Target, a restriction endonuclease from Bacillota: MQEEADAEFNHNDFIQQAKSMVEDAIGHLDPWEMQDLVAGILRAMGYQVRVSPKGPDGGVDILAHKDAFGFEKPVVKVQVKHRKDTSSAPEIQQLLGASPMGGSCIFVATGGFKSTAVKVAQQNDVKLIDLPGLADLLTDWYESLPNETKALIPMKKVYVPFK

Starting antibody Fv: VH: EVQLVESGGGLVQPGGSLRLSCATSGYTLKNPFVHWVRQAPGKGLEWVASIDRTLEIKNYNQRFKGRFTISLDKSKRTAYLQMNSLRAEDTAVYYCASEEDRLLAYWGQGTLVTVSS VL: DIQMTQSPSSLSASVGDRVTITCRASQSLSYSGKNYLHWYQQKPGKAPKVLISYGSNLQSGVPSRFSGSGSGTDFTLTISSLQPEDFATYYCQHSVPLPWTFGQGTKVEIK

Computed backbone of the complex, before any changes:
Amino acid sequence: MQEEADAEFNHNDFIQQAKSMVEDAIGHLDPWEMQDLVAGILRAMGYQVRVSPKGPDGGVDILAHKDAFGFEKPVVKVQVKHRKDTSSAPEIQQLLGASPMGGSCIFVATGGFKSTAVKVAQQNDVKLIDLPGLADLLTDWYESLPNETKALIPMKKVYVPFK
Amino acid sequence: EVQLVESGGGLVQPGGSLRLSCATSGYTLKNPFVHWVRQAPGKGLEWVASIDRTLEIKNYNQRFKGRFTISLDKSKRTAYLQMNSLRAEDTAVYYCASEEDRLLAYWGQGTLVTVSS
Amino acid sequence: DIQMTQSPSSLSASVGDRVTITCRASQSLSYSGKNYLHWYQQKPGKAPKVLISYGSNLQSGVPSRFSGSGSGTDFTLTISSLQPEDFATYYCQHSVPLPWTFGQGTKVEIK
Repeated sequence: MQEEADAEFNHNDFIQQAKSMVEDAIGHLDPWEMQDLVAGILRAMGYQVRVSPKGPDGGVDILAHKDAFGFEKPVVKVQVKHRKDTSSAPEIQQLLGASPMGGSCIFVATGGFKSTAVKVAQQNDVKLIDLPGLADLLTDWYESLPNETKALIPMKKVYVPFK
Repeated sequence: EVQLVESGGGLVQPGGSLRLSCATSGYTLKNPFVHWVRQAPGKGLEWVASIDRTLEIKNYNQRFKGRFTISLDKSKRTAYLQMNSLRAEDTAVYYCASEEDRLLAYWGQGTLVTVSS
Repeated sequence: DIQMTQSPSSLSASVGDRVTITCRASQSLSYSGKNYLHWYQQKPGKAPKVLISYGSNLQSGVPSRFSGSGSGTDFTLTISSLQPEDFATYYCQHSVPLPWTFGQGTKVEIK
């Protein structure tokens, strides 16, 4: 009983520890590094991506396009909020209304979302990504990341013996 | 190997609606997008819409004026094309295709939609 | 939208003939050293099949008698020695801005 529980616990514990370490590493990025991380992941997925200049903006940090040149419609508007506080419904609405008008929206918030923000996003087809979701994307797409993006959070895969 | 199987085609009256399904298997991270492409009888190929399997970002050919909606059920690994306000010119074989590095690399067999009185 | 014009719209040829199909785009498909132009073969009742990617890259399993060339706005598909199984319709397609568009097709028929 104890030996089986220990073996199963150790295997699952490694998985949870690894995910927690990735989340912690993401959490230590500064806001500009966080924008660059998200941009790099989108690039790995095949999007052409442009990061907005530093400073307050109209609620859009990243513009992403599926086209090969990165300037044609349709556009994906991306906002990145790297803070501990939850993101609110007004913040989702601000992204929806931001220039350029139309297009798809992604809101990344490492602090998560209030239930009202989730409802607004569902009603308006806004993709929400929280810290666990971002960690999953990072690990899933890591091998395809640009080298400069990998440098933000250096990682390696390891094999763990299975008992 | 990526496999795609379309279904849901059939005969429908003008003004009607129909939902096509694209059941997929063998997807990897190399295949992040599912596309719909159609071909009217005796005519060429026309791109309709695409969806990102991870982010569910949707793209449409504006020729369809919002009448078509693409969606994805991740748990069923199935993409859908909801077609509303159908017209005779929408009669076509509808293919779904899997993208690899901006190339429509894998195609299903197609499903026929006939819009006729 | 990028207009894709193929020439000819149809042709008749004999087994062993050299066949050349051209595709012209209304704007350049060449960016960062890549040509975002692809060629497909479609047989009656079947889905299209990729022959050539990025202007000149022969897809796995496609016979070496098929080749692609060109850049910018002008591209060519060549079949060096036509075989019985090559009688089909051929399409060019760009993967630059959406919507992705296809040429109108070139039907290759037995003479």

The site on the target combines a helical patch (M45, L137, D140, W141), a strand surface (V76, S104, I106, K127) and loops that include Y47, K66 to F69, and D125. At the start, heavy CDR-H1 and CDR-H2 cover the helices and strands, while CDR-H3 and the light chain meet the loop running from K66.

Numbering is sequential along each chain. Binder residues are marked heavy or light, and all others belong to the target. Nothing here is measured: structures and binding effects alike are computed. Each trial is compared with the template, the best design up to that point.

## Trial 1

Modeling suggests that, with T to V at heavy position 54, the binder retains its affinity. Both side chains only graze M45, K127, L137 and W141. Valine swaps a hydroxyl for a methyl without adding length, so it probably comes no closer to this largely nonpolar patch. The template stays.

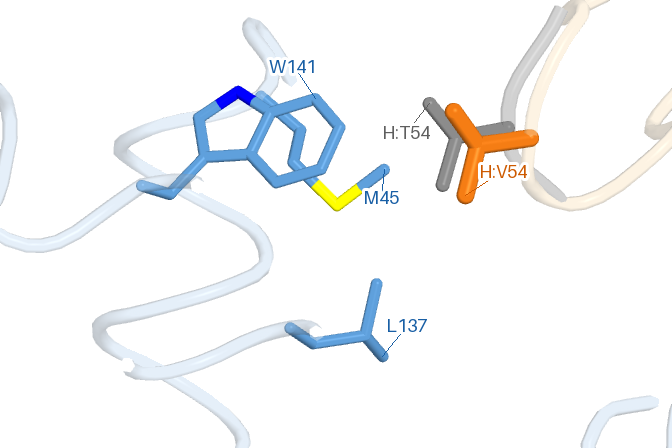
T to V at heavy 54 near target M45, L137 and W141, with the old side chain gray, the new one orange and target residues blue. In every panel, a dashed line is a polar contact in that particular model; the description keeps to bonds found in a majority of the models.

## Trial 2

Carrying P to K at light position 97, the binder is predicted to improve on the template. Proline in this CDR-L3 position rests against D67. Lysine keeps that contact and reaches E72 to form a salt bridge, a plausible gain on an acidic stretch of loop. Light V96 also gains a backbone hydrogen bond with A68, and heavy T54 settles against M45. This variant becomes the template.

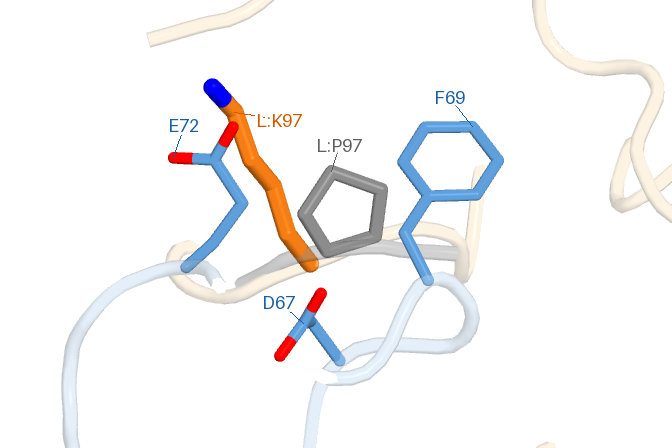
P to K at light 97, with target D67, F69 and E72.

## Trial 3

With I to M at heavy position 57 and Y to R at light position 31, the variant is predicted to bind far less tightly. In the template, heavy I57 lies on V76, S104 and I106, and light Y31 on F69. The variant has no reliable pose, so its contacts are unknown. Losing a branched side chain, losing an aromatic ring, or both could be responsible. Neither change is kept.

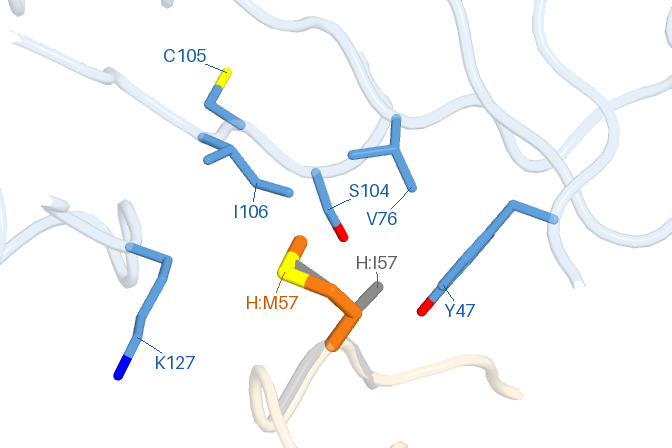
I to M at heavy 57, with target Y47, V76, S104, C105, I106 and K127.

## Trial 4

The computed effect of E to Q at heavy position 99 with Y to Q at light position 31 is strongly unfavorable. Heavy E99, in CDR-H3, forms a salt bridge with K66 that neutral glutamine cannot reproduce, and the second change removes the ring beside F69. The complex cannot be placed with confidence, and the two effects cannot be separated. The template stands.

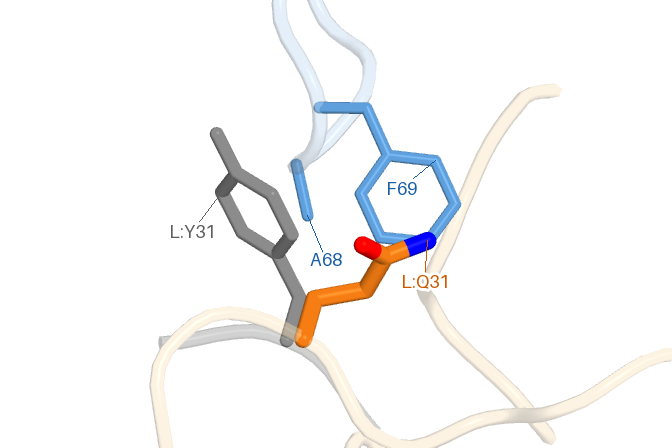
Y to Q at light 31, laid onto the earlier design's pose, with target A68 and F69.

## Trial 5

E to R at heavy position 99 is evaluated alone, and the predicted effect is strongly unfavorable. No dependable pose emerges. Arginine puts a positive charge where glutamate pairs with K66, so attraction presumably turns to repulsion. The change is dropped.

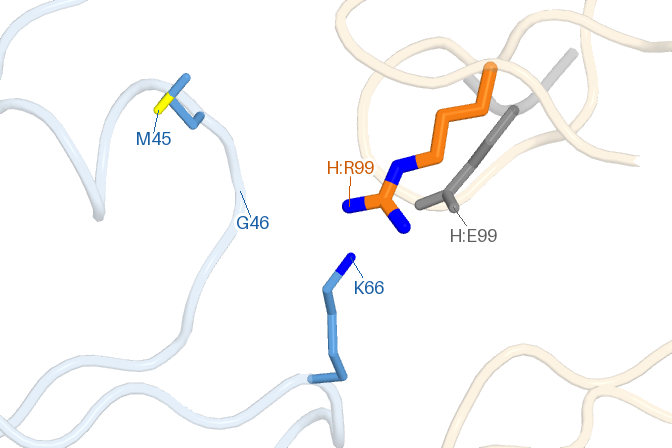
E to R at heavy 99, with target M45, G46 and K66.

## Trial 6

Given R to N at heavy position 102, the variant is expected to roughly equal the template in binding. This CDR-H3 arginine hydrogen bonds to the backbone of K66 and D67, but also brings its charge close to that of K66. Asparagine hardly reaches either residue. The lost bonds and the relieved repulsion may cancel. Arginine stays.

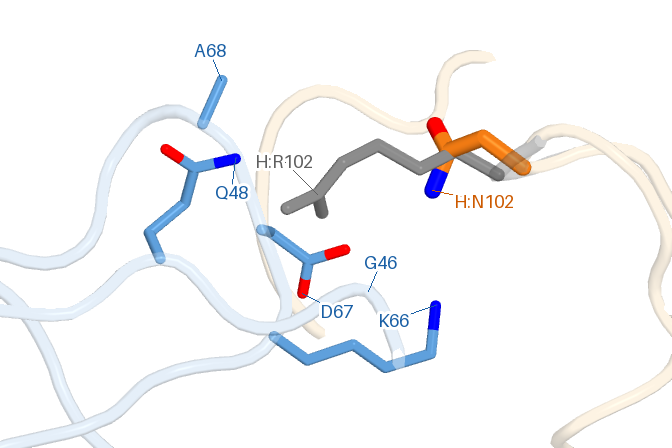
R to N at heavy 102, with target G46, Q48, K66, D67 and A68.

## Trial 7

Modeling suggests that, with Y to I at light position 31 and Y to S at light position 36, the binder loses affinity. These CDR-L1 tyrosines cover F69 and A68, respectively. Light I31 touches both target residues, while light S36 makes no lasting contact. Smaller side chains probably cover this nonpolar stretch less well, though either change could carry the cost. Both tyrosines remain.

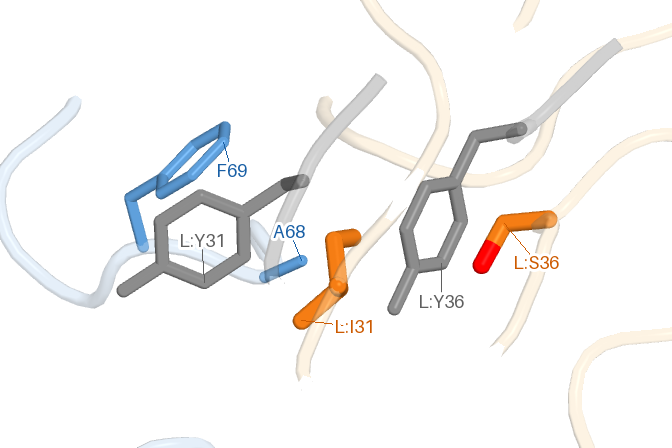
Y to I at light 31 and Y to S at light 36, with target A68 and F69.

## Trial 8

Carrying L to I at heavy position 29 and S to V at light position 28, the binder is essentially unchanged in predicted binding. In CDR-H1, isoleucine meets W141 as leucine does, and light 28 stays clear of the target either way. Heavy P32 gains contact with M45, while heavy N59 and light L98 lose P74, with no evident net effect. The template stays.

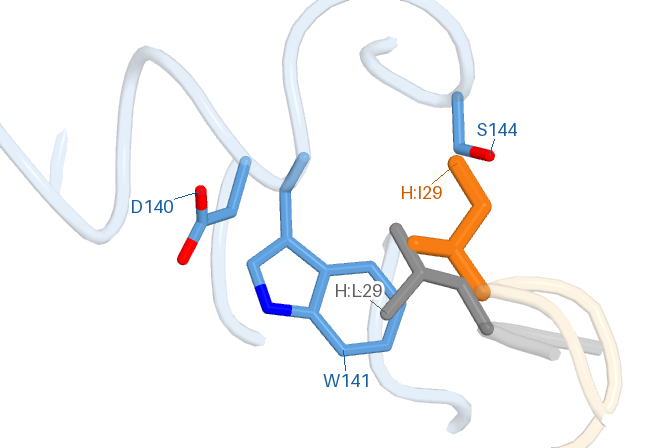
L to I at heavy 29, with target D140, W141 and S144.

## Trial 9

The variant with V to K at light position 96 is predicted to bind less tightly than the template. Lysine still lies against F69, but the backbone hydrogen bond with A68 is gone. A charged side chain seems to suit these nonpolar neighbors poorly, even though light K97 is right next door. The change is not kept.

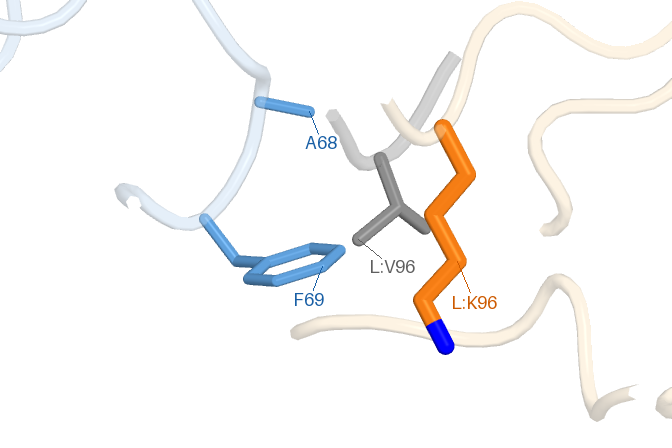
V to K at light 96, with target A68 and F69.

## Trial 10

For E to D at heavy position 99, the computed effect on binding is strongly unfavorable. Aspartate keeps the charge but is one methylene shorter, and the salt bridge with K66 disappears. The pose shifts: heavy F33 leaves Y47, heavy N59 leaves P74, and heavy R102 loses its bond to the K66 backbone. New contacts, including a salt bridge from heavy E56 to K127, do not compensate. This position appears to need reach as well as charge, and glutamate stays.

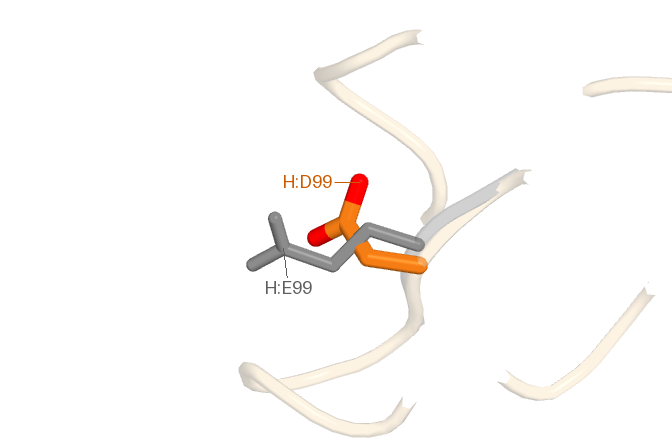
E to D at heavy 99, with the old binder laid onto the new pose and no target residue close enough to draw.

## Trial 11

I to S at heavy position 57 is evaluated, and the predicted call is strongly unfavorable. Serine gives up the packing against V76, S104 and I106 and instead hydrogen bonds to Y47. That bond is apparently a poor trade for covering a mostly hydrophobic strand surface. The template is unchanged.

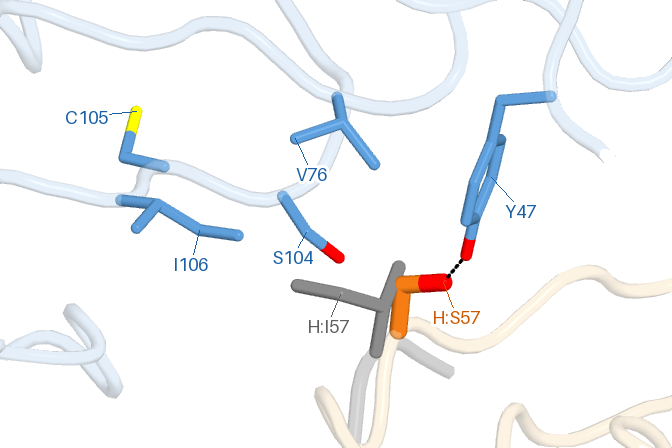
I to S at heavy 57, with target Y47, V76, S104, C105 and I106.

## Trial 12

Given T to I at heavy position 54 and I to V at heavy position 57, the variant is expected to surpass the template in binding. Heavy I54 extends the contact from M45 to W141, while heavy V57 keeps V76 but draws back from S104 and I106. Heavy E56 gains a salt bridge with K127, heavy L55 meets Y47, and light K97 loosens its packing against E72. Redistributing nonpolar bulk may seat CDR-H2 better, but neither change can be credited alone. Both enter the template.

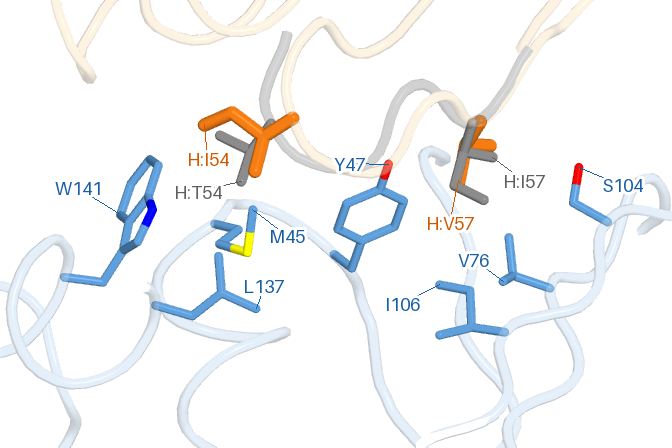
T to I at heavy 54 and I to V at heavy 57, with target M45, Y47, V76, S104, I106, L137 and W141.

## Trial 13

Modeling suggests that, with L to M at heavy position 29, the binder holds about the same affinity. Methionine lies against D140 and W141 just as leucine does, and heavy P32 picks up W141. One nonpolar side chain seems to serve as well as another here. Leucine stays.

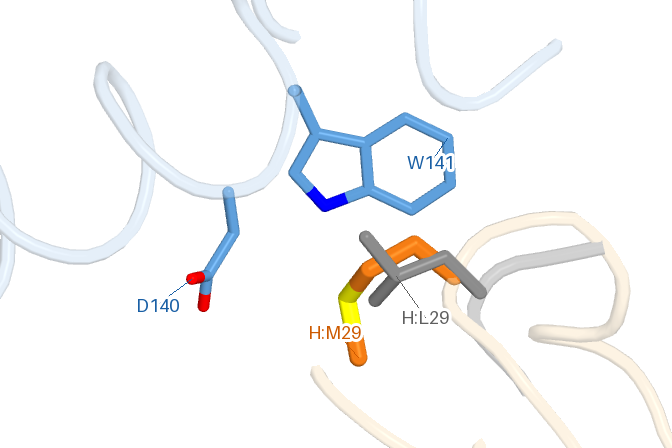
L to M at heavy 29, with target D140 and W141.

## Trial 14

Carrying I to V at heavy position 54 and K to P at light position 97, the binder is severely impaired in predicted binding. Heavy V54 keeps W141 but loses M45, and light P97 has no persistent target contact. Light V96 and L98 lose their backbone hydrogen bonds with A68 and D67, and light L98 leaves K66. The pattern suggests that proline unsettles CDR-L3, in line with trial 2, although the shorter valine may share the cost. Neither change is kept.

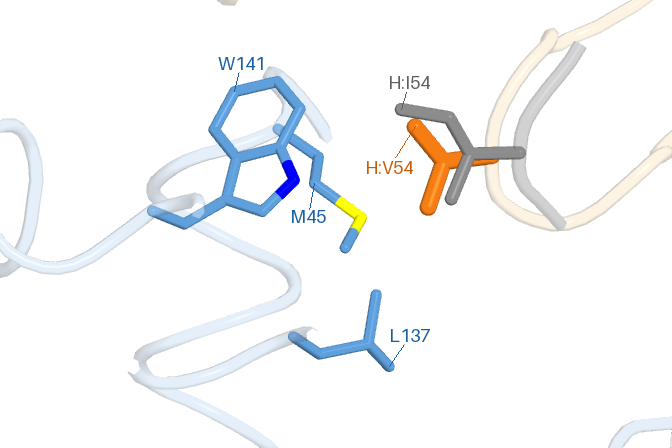
I to V at heavy 54, with target M45, L137 and W141.

## Trial 15

The variant with D to N at heavy position 52 is predicted to bind more tightly than the template. Both residues hydrogen bond to Y47 from CDR-H2. Heavy P32 gains W141, while heavy L55 loses Y47, and heavy R102 and light L98 lose hydrogen bonds to D67. These contacts do not explain the gain. Possibly a neutral amide is cheaper to bury than a carboxylate. The variant becomes the template.

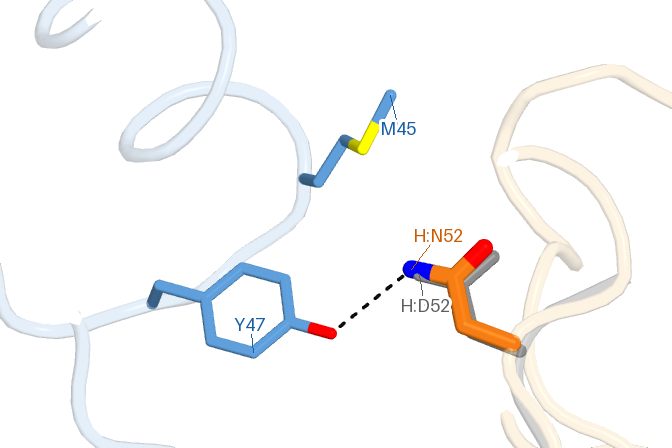
D to N at heavy 52, with target M45 and Y47.

## Trial 16

The computed effect of L to F at heavy position 29 is about nil. Phenylalanine keeps the contact with D140 but loses W141, and light L98 slips off P74. The larger ring brings no benefit at what looks like a tolerant position. The template stays.

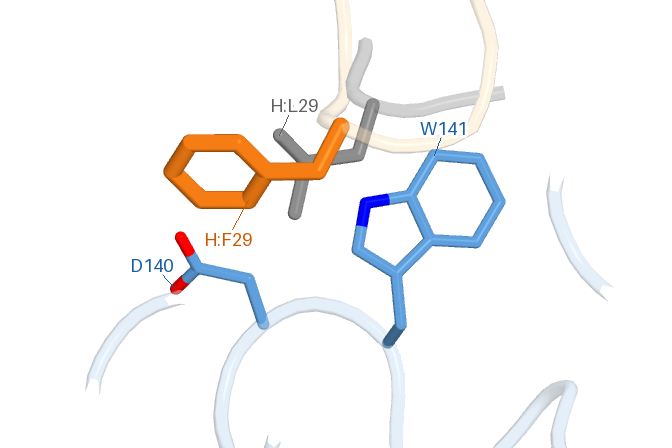
L to F at heavy 29, with target D140 and W141.

## Trial 17

V to F at light position 96 is evaluated, and the predicted call is neutral. Phenylalanine preserves the backbone hydrogen bond with A68 and lies against A68 in place of F69. Light Y31 gains A68 as heavy R102 loses it. Unlike lysine, this nonpolar replacement appears only to rearrange the packing. Valine stays.

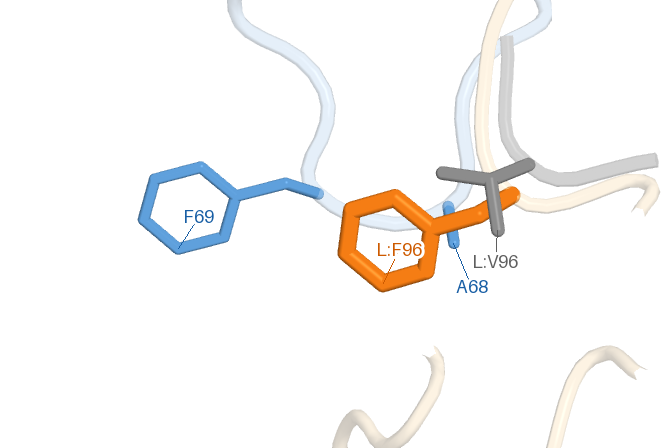
V to F at light 96, with target A68 and F69.

## What the target wants

The best design is the template from trial 15. It carries D to N at heavy 52, T to I at heavy 54, I to V at heavy 57 and P to K at light 97. It is predicted to bind far better than the start, with a confidently modeled interface.

Final sequence: VH: EVQLVESGGGLVQPGGSLRLSCATSGYTLKNPFVHWVRQAPGKGLEWVASINRILEVKNYNQRFKGRFTISLDKSKRTAYLQMNSLRAEDTAVYYCASEEDRLLAYWGQGTLVTVSS VL: DIQMTQSPSSLSASVGDRVTITCRASQSLSYSGKNYLHWYQQKPGKAPKVLISYGSNLQSGVPSRFSGSGSGTDFTLTISSLQPEDFATYYCQHSVKLPWTFGQGTKVEIK

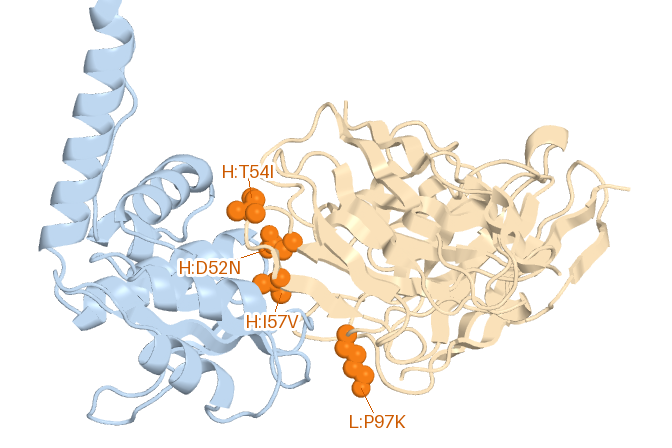
The whole final complex, with the target pale blue, the binder pale orange and side chains that differ from the start as orange spheres.

The predictions favor glutamate at heavy 99, with both the charge and the length to pair with K66, and lysine at light 97 facing D67 and E72. In CDR-H2 they favor asparagine at heavy 52 for Y47, and branched nonpolar side chains at heavy 54 and 57, best as isoleucine on M45 and W141 together with valine on V76. Salt bridges from heavy E56 to K127 and heavy K58 to D125 flank this patch, though neither is tested directly.

Around A68 and F69, the predictions favor a nonpolar residue at light 96 and keeping the tyrosines at light 31 and 36, which are only ever changed in combinations. Heavy 29 accepts several nonpolar side chains, and heavy 102 tolerates asparagine. They argue against shortening or reversing the charge at heavy 99, and against serine at heavy 57, lysine at light 96 and proline at light 97.